The target was an ABM domain-containing protein.

Target sequence: MIRFRVGEAVQREFGPRLAAAVEVLSRQKGFVAARTGRNVDDPELLALTMEWENVGSYRRALSPFEVKMAAVPLLSEAIDEPTAYESFEAAHLP

Starting nanobody, numbered sequentially along the chain: QVQLVESGGGLVQAGGSLRLSCAASGSISDDYLWGWYRQAPGKQRELVATIDSGGRILYADSVKGRFTISRDNAKNTVYLQMNSLKPEDTAVYYCRHIDINRPGIPGYWGQGTQVTVSS

Predicted structure:
């Protein structure tokens, strides 16, 4: 889950950038799905969720030059927080 | 953490040249983007030139043939050689380093250096 703080005045310009980044990432090996969302209580808070076959697939997807040009600069604008999660079954938590 | 120290900006006549430098301190990974952006008054910040860890380079169309980005790995420094400067190149130039190998893909900005090209 990757969150962005985007002022309402610039969201029209941000949206196409986000779409282009997802498009390039969606062509990479191991990509499963992506979703975009806006926080209902804070309209400047946007989210990109992506599903990959594994963390390694996501990390390798960032190395091609096409992805570095089209997606990496946008991803680096995200809120500085942990963004990578692995799946687990809730019954396995203590 | 990466800190970026920019230098080389100033006032120059049209047709002149300037060389910008951006030195990085701290730990730099082996997979990154490093480059220059600029922002003119009333305009959005735009990419000027970028180089990746493998030495691959992209230039904005407006600067191709006039600007050259280069890297000195021993000094952890990236340079922007700006030749044949035009008044439309007047902007604040920002260095940016993006560390692809670190969690969160952290991006760092320099504080910017003013380039002013007079006619």
């Amino acid at each position: 889950m990757i969150r962005f703080r985007v002022g309402e005045a610039v969201q029209r310009e941000f949206g196409p950038r986000l779409a282009a980044a997802v498009e390039v990432l969606s062509r990479q090996k191991g990509f499963v799905a992506a979703r975009t969302g806006r926080n209902v209580d804070d309209p400047e808070l946007l989210a990109l969720t992506m599903e990959w076959e594994n963390v390694g697939s996501y990390r390798r997807a960032l190395s091609p030059f096409e992805v570095k040009m089209a997606a990496v600069p946008l991803l680096s604008e995200a809120i500085d927080e942990p963004t990578a999660y692995e799946s687990f079954e809730a019954a396995h938590l203590p | 953490q990466v800190q970026l120290v920019e230098s080389g900006g100033g006032l120059v006549q049209a047709g002149g040249s300037l060389r910008l430098s951006c030195a990085a301190s701290g730990s730099i990974s082996d997979d990154y983007l490093w480059g220059w952006y600029r922002q003119a008054p009333g305009k959005q910040r735009e990419l000027v030139a970028t180089i990746d860890s493998g030495g691959r380079i992209l230039y904005a169309d407006s600067v191709k043939g006039r600007f050259t980005i280069s890297r000195d790995n021993a000094k952890n420094t990236v340079y922007l050689q700006m030749n044949s400067l035009k008044p439309e190149d007047t902007a604040v130039y920002y260095c940016r380093h993006i560390d692809i190998n670190r969690p969160g893909i952290p991006g760092y900005w320099g504080q910017g250096t003013q380039v002013t090209v007079s006619s």

All complexes described here were modeled, and the binding outcomes are predictions drawn from them rather than measurements.

After Y32S/L33I/D52S/L58V, predicted affinity was far lower than that of the parent, the best design so far, and the binder could not be placed reliably. In the parent, CDR1 Leu33 lay against target Lys68, Met69, Val72 and Pro73, while Tyr32 only grazed Lys68. In CDR2, Leu58 touched target Met69 and Asp52 formed a salt bridge with Lys68. Serine cannot supply that charge, a plausible cost, though no change was tested alone.

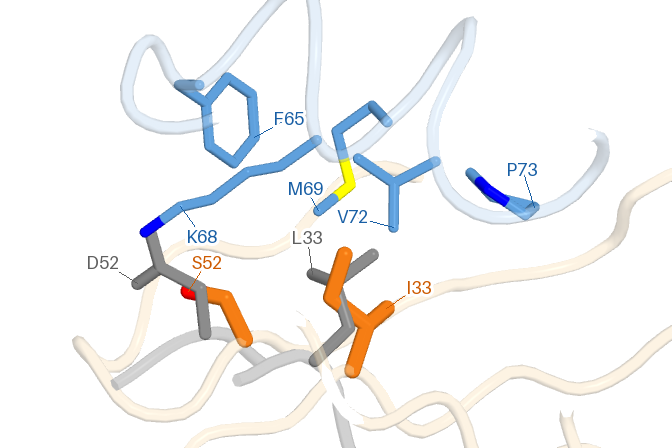
L33I and D52S near target Phe65, Lys68, Met69, Val72 and Pro73, with old side chains gray, new ones orange and target residues blue. The close-ups each come from a single predicted structure, whose polar contacts are dashed; the text counts only contacts that most of the models share.

The P103V variant was predicted to keep the parent's affinity. In CDR3, Pro103 had only brushed target Arg59. Valine reached target Leu62, and binder Pro106 settled against target Asp80, but these added contacts brought no apparent benefit.

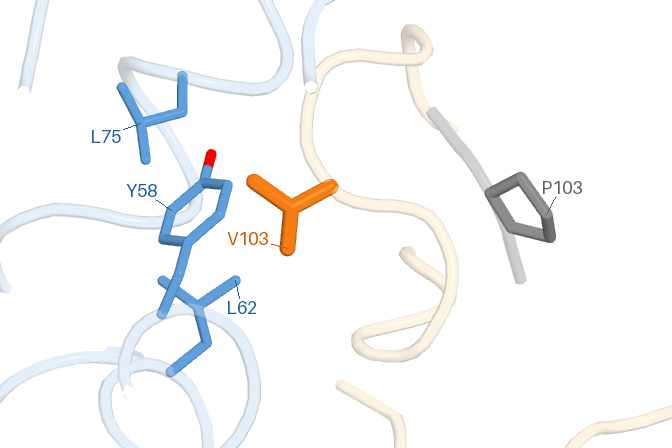
P103V near target Tyr58, Leu62 and Leu75, with the old binder overlaid on the new pose.

For I57M, predicted binding was essentially unchanged. Isoleucine and methionine at this CDR2 position both made only glancing contact with target Phe65, so a longer, more flexible side chain found nothing more to grip.

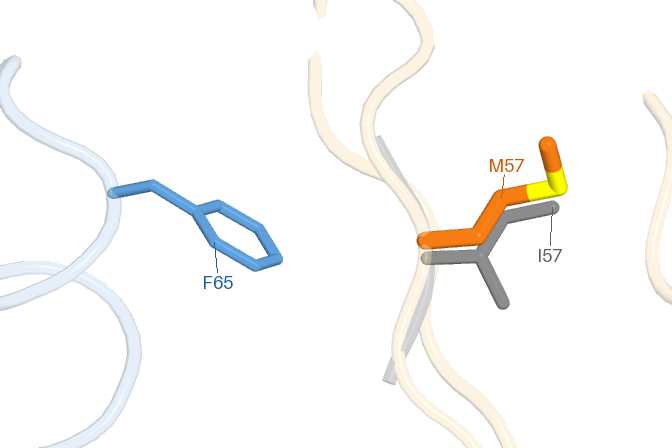
I57M beside target Phe65.

With I57T, the modeled hold was neither tighter nor looser. The small, polar threonine also just skimmed target Phe65, suggesting that this position contributed little. Binder Ser53 gained a hydrogen bond to target Lys68, but the starting design remained the parent.

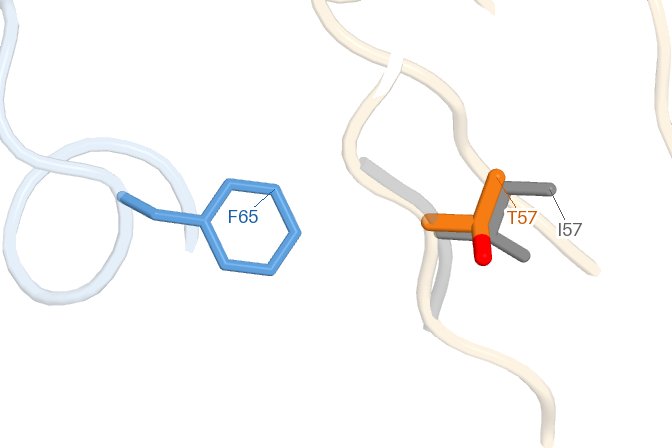
I57T beside target Phe65.

Variant T50S/D52Y/I98L/P103I showed a large predicted loss in affinity and had no dependable pose. Binder Thr50 had rested on target Met69, and Ile98 in CDR3 on Val72, Pro73 and Ser76, whereas Pro103 was peripheral. The changes trimmed or reshaped this packing and again removed the binder's Asp52 charge beside target Lys68; any of these could have mattered.

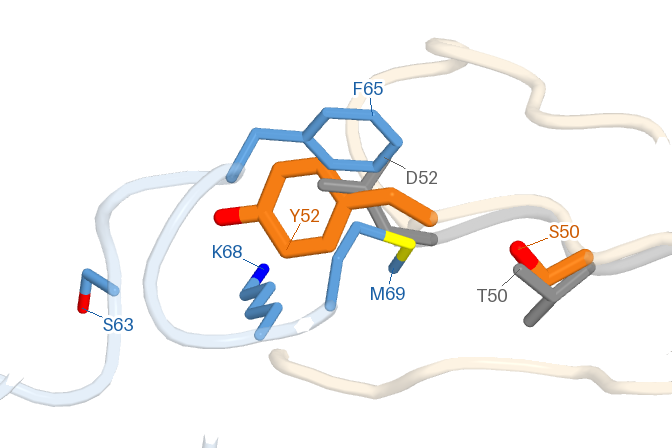
D52Y and T50S near target Ser63, Phe65, Lys68 and Met69, overlaid on the parent's pose.

After R102G, predicted affinity was higher, and this variant became the parent. Arg102 in CDR3 had grazed target Arg59, while glycine made no lasting contact. Removing a positive charge near another may have relieved repulsion. Elsewhere, binder Ser53 gained a hydrogen bond to target Lys68, and binder Leu33 lost touch with Val72.

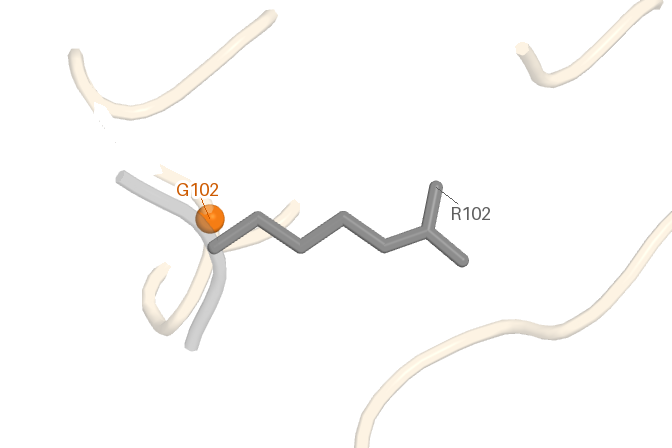
R102G, with no target residue close enough to be drawn.

The I100Q/I105L variant was predicted to lose much of its affinity, and its placement was uncertain. In CDR3, Ile100 had nestled against target Leu62, Lys68 and Val72, and Ile105 against Leu62 and Leu75. Glutamine brought a polar amide to a largely greasy surface, while leucine moved a branch point, so either might have spoiled the fit.

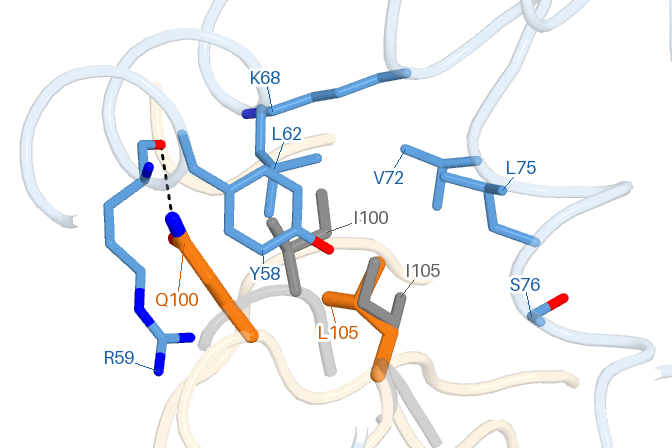
I105L and I100Q near target Leu62, Lys68, Val72, Leu75 and Ser76.

For D52R/R56Y/I100W/G104E, predicted binding was greatly weakened, with no trustworthy pose. Binder Asp52, the partner of target Lys68, became a like charge. Binder Arg56 had touched target Phe65 and hydrogen-bonded to the Ser63 backbone. In CDR3, tryptophan added bulk at the well-packed Ile100, and glutamate replaced a glycine close to target Glu81. Repulsion and crowding were both plausible.

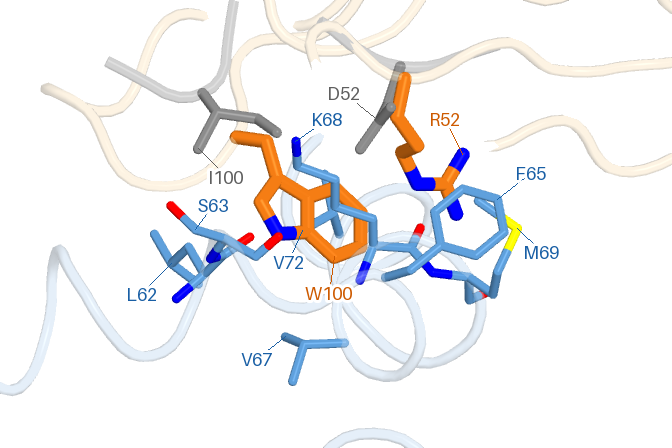
I100W and D52R near target Leu62, Phe65, Lys68 and Val72, overlaid on the parent's pose.

With D31T/S53G/G104R/G107K, the modeled hold was much looser and the binding position unresolved. Binder Asp31 had formed a salt bridge with target Lys68 and a hydrogen bond with Ser63, and binder Ser53 had also bonded to Lys68. Besides removing these partners for the lysine, the variant put long, charged side chains on two CDR3 glycines that had scarcely met the target.

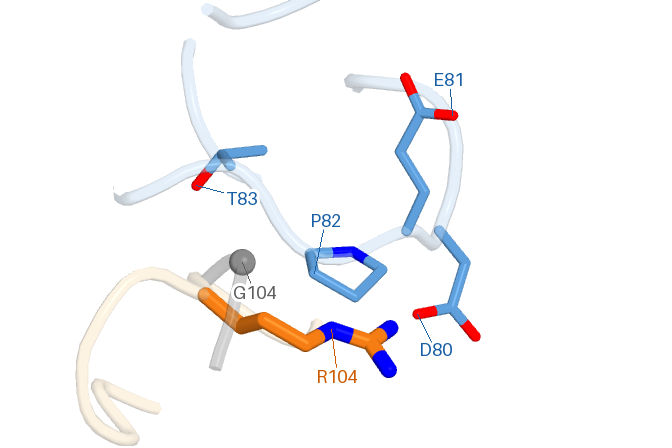
G104R near target Asp80, Glu81, Pro82 and Thr83, overlaid on the parent's pose.

Variant I105N suffered a large predicted loss in affinity and could not be positioned with confidence. This single change isolated binder Ile105, which had packed against target Leu62 and Leu75. Asparagine is similar in size but polar, so the position probably needed a hydrophobic side chain to cover those leucines.

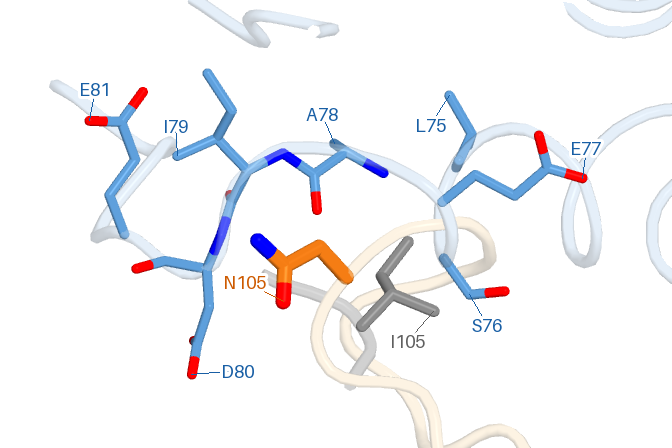
I105N near target Leu75, Ser76 and Asp80, overlaid on the parent's pose.

After S53N/L58Y/P106R/G107S, predicted affinity was higher, and all four changes were carried forward. In CDR2, Asn53 kept the hydrogen bond to target Lys68, and Tyr58 covered Phe65 and Met69 as leucine had. In CDR3, Arg106 formed a salt bridge with target Asp80, where proline had made no steady contact, and Ser107 rested against target Ser76.

The new charge pair was an attractive explanation, but it was not isolated, and CDR1 shifted too. Binder Tyr32 engaged target Leu62 and Lys68, while binder Asp31 lost its bonds to Ser63 and Lys68, and Leu33 left Met69.

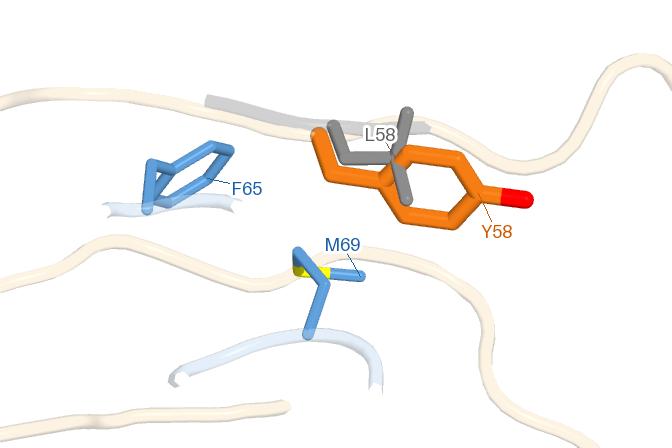
L58Y beside target Phe65 and Met69.

The Y32L/Y58H variant was predicted to lose affinity. Binder Tyr32 had hydrogen-bonded to the target's Leu62 backbone and lain against Leu62, Lys68 and Val72. Leucine, shorter and without a hydroxyl, merely skimmed the last two. Binder His58 still covered target Phe65 and Met69, and Ile100 gained contact with Arg59, so the visible damage lay at position 32, although histidine may have contributed.

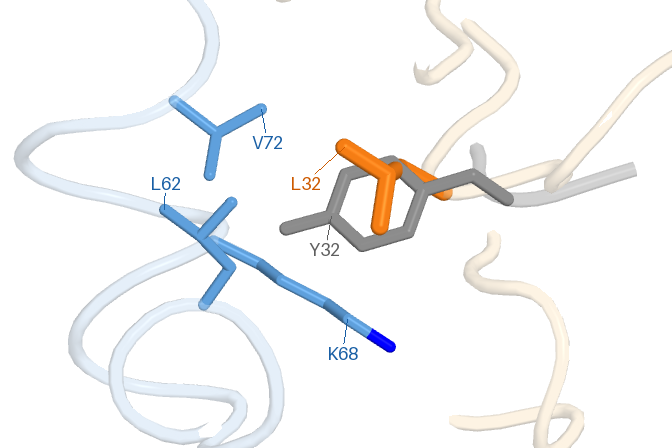
Y32L near target Leu62, Lys68 and Val72.

For L33Y/R96H, predicted binding was sharply weakened, and no reliable pose emerged. Binder Leu33 had touched target Lys68, while Arg96 in CDR3 had hydrogen-bonded to target Ser76 and the Pro73 backbone. Histidine probably lacked the reach for those bonds, and tyrosine may have crowded the target helix.

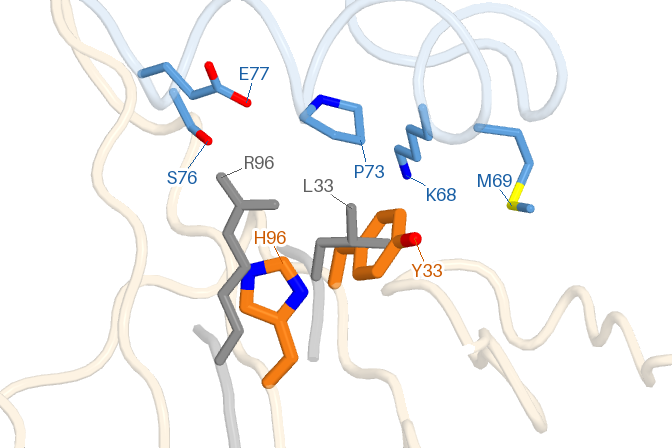
R96H and L33Y near target Lys68, Met69, Pro73, Ser76 and Glu77.

With D99G/G102V, the modeled hold was tighter, giving a new parent. Binder Val102 packed against target Tyr58 and Arg59, adding nonpolar contact where glycine had offered none. Neither residue at binder position 99 touched the target steadily, so any effect there was presumably indirect, perhaps through CDR3 shape. In CDR1, Asp31 regained its salt bridge with target Lys68 and Leu33 returned to Met69 and Val72, while Tyr32 withdrew from Leu62 and Lys68.

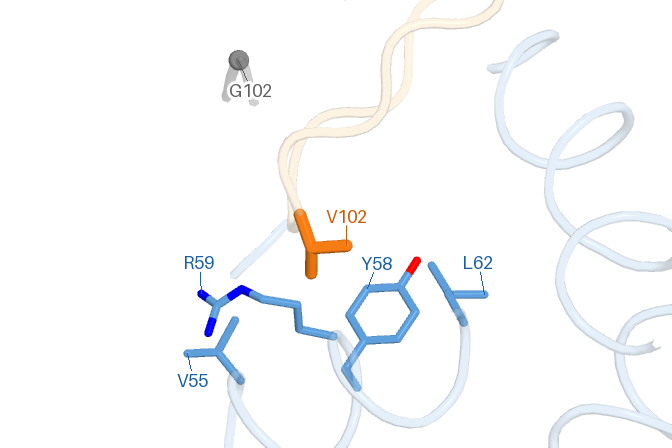
G102V near target Val55, Tyr58, Arg59 and Leu62, with the old binder overlaid on the new pose.

Variant L33R/I100L/V102N/R106N showed a steep predicted loss in affinity, leaving its pose in doubt. Arginine replaced binder Leu33, putting positive charge beside target Lys68 and a hydrophobic patch. Binder Ile100 changed shape over target Val72, Val102 turned polar beside target Tyr58, and Arg106 gave up the charge that paired with Asp80. Their separate costs were unknown.

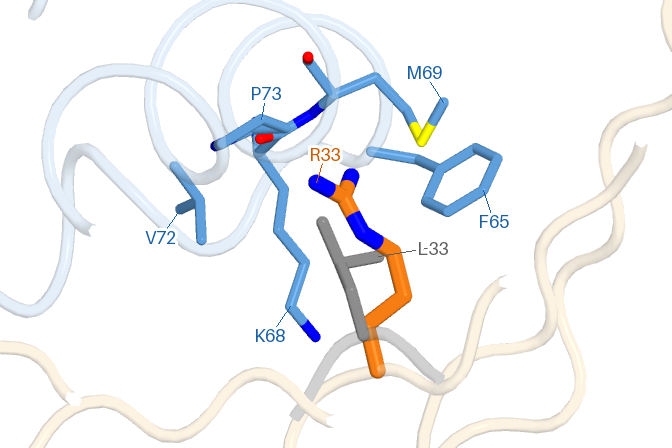
L33R near target Phe65, Lys68, Met69, Val72 and Pro73, overlaid on the parent's pose.

After N101G/V102G/P103V/R106Y, predicted affinity was far lower. Binder Tyr106 hardly reached target Asp80, losing the salt bridge, and Gly102 traded valine's packing for a backbone hydrogen bond to target Arg59. Binder Val103 added target Tyr58 to proline's Ala84 contact, while Gly101 only brushed Arg59. In CDR1, Tyr32 re-engaged as Asp31 and Leu33 lost contacts. The new interactions apparently could not replace the old, and extra glycines may have loosened the loop.

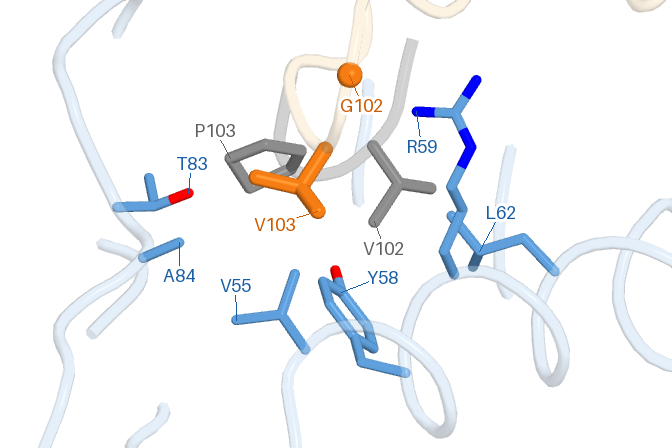
P103V and V102G near target Tyr58, Arg59, Leu62, Thr83 and Ala84.

The P103V variant, neutral in the starting design, was now predicted to lose affinity. Binder Pro103 had come to rest on target Ala84, and valine exchanged that contact for a backbone hydrogen bond to Thr83. Binder Ile105 gained target Leu62, but Leu33 lost Met69 and Ile98 lost Val72. Proline's rigid ring may have mattered more in the remodeled loop.

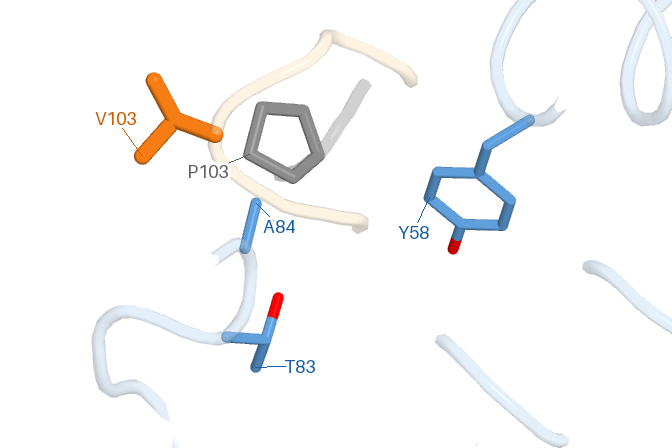
P103V near target Tyr58, Thr83 and Ala84.

For I98Y/I100D/P103T/R106W, predicted binding was heavily weakened, with no convincing pose. Binder Ile98 and Ile100 had both covered target Val72, and their replacements brought bulk and charge to this nonpolar spot. Binder Pro103, on target Ala84, and Arg106, paired with Asp80, were replaced too, leaving no single cause identifiable.

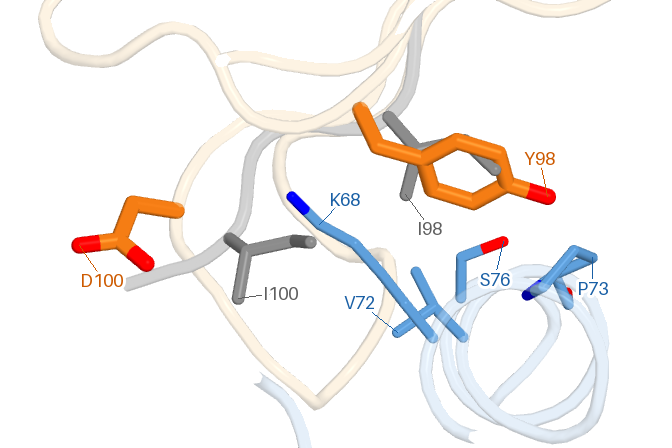
I98Y and I100D near target Lys68, Val72, Pro73 and Ser76, overlaid on the parent's pose.

With L33M/R56Y, the modeled hold was much looser and the placement unreliable. Methionine kept binder position 33 hydrophobic but lacked leucine's branched shape against target Lys68, Met69, Val72 and Pro73. Tyrosine removed binder Arg56's like charge near target Lys68, but also the group that bonded to the Ser63 backbone. Shape or hydrogen bonding may have outweighed any electrostatic relief.

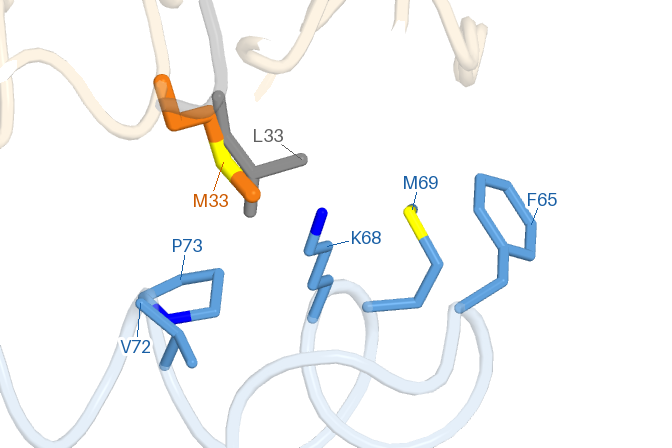
L33M near target Phe65, Lys68, Met69, Val72 and Pro73.

The best design overall was the D99G/G102V variant, which differed from the start by S53N/L58Y/D99G/R102V/P106R/G107S. It had a confidently modeled interface and far higher predicted affinity than the starting nanobody.

Final sequence: QVQLVESGGGLVQAGGSLRLSCAASGSISDDYLWGWYRQAPGKQRELVATIDNGGRIYYADSVKGRFTISRDNAKNTVYLQMNSLKPEDTAVYYCRHIGINVPGIRSYWGQGTQVTVSS

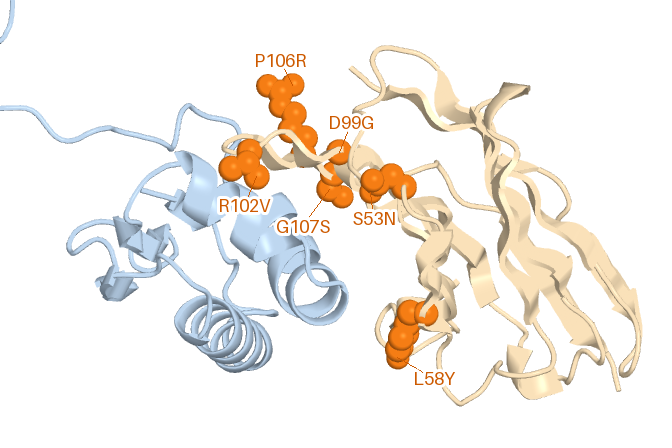
The whole final complex, with the target pale blue, the binder pale orange and side chains that differ from the start as orange spheres.

The predictions favored hydrophobic coverage of the target's helical face around Met69, Val72, Pro73 and Leu75, supplied by binder Leu33, Ile98, Ile100 and Ile105, with Ile105 the best isolated case. Binder Tyr58 covered target Phe65 and Met69, while uncharged Val102 and rigid Pro103 extended the packing to target Tyr58, Arg59 and Ala84.

Around this core, the models favored complementary polar groups: binder Asp31, Asp52 and Asn53 for target Lys68, Arg56 for the Ser63 backbone, Arg96 for Ser76 and Glu77, and Arg106 for Asp80. Binder position 57 tolerated both replacements tried. The predictions argued against arginine at binder position 102, polar or bulky replacements in the core, and removal of Asp52 or Arg106, although most of these warnings came from combined changes.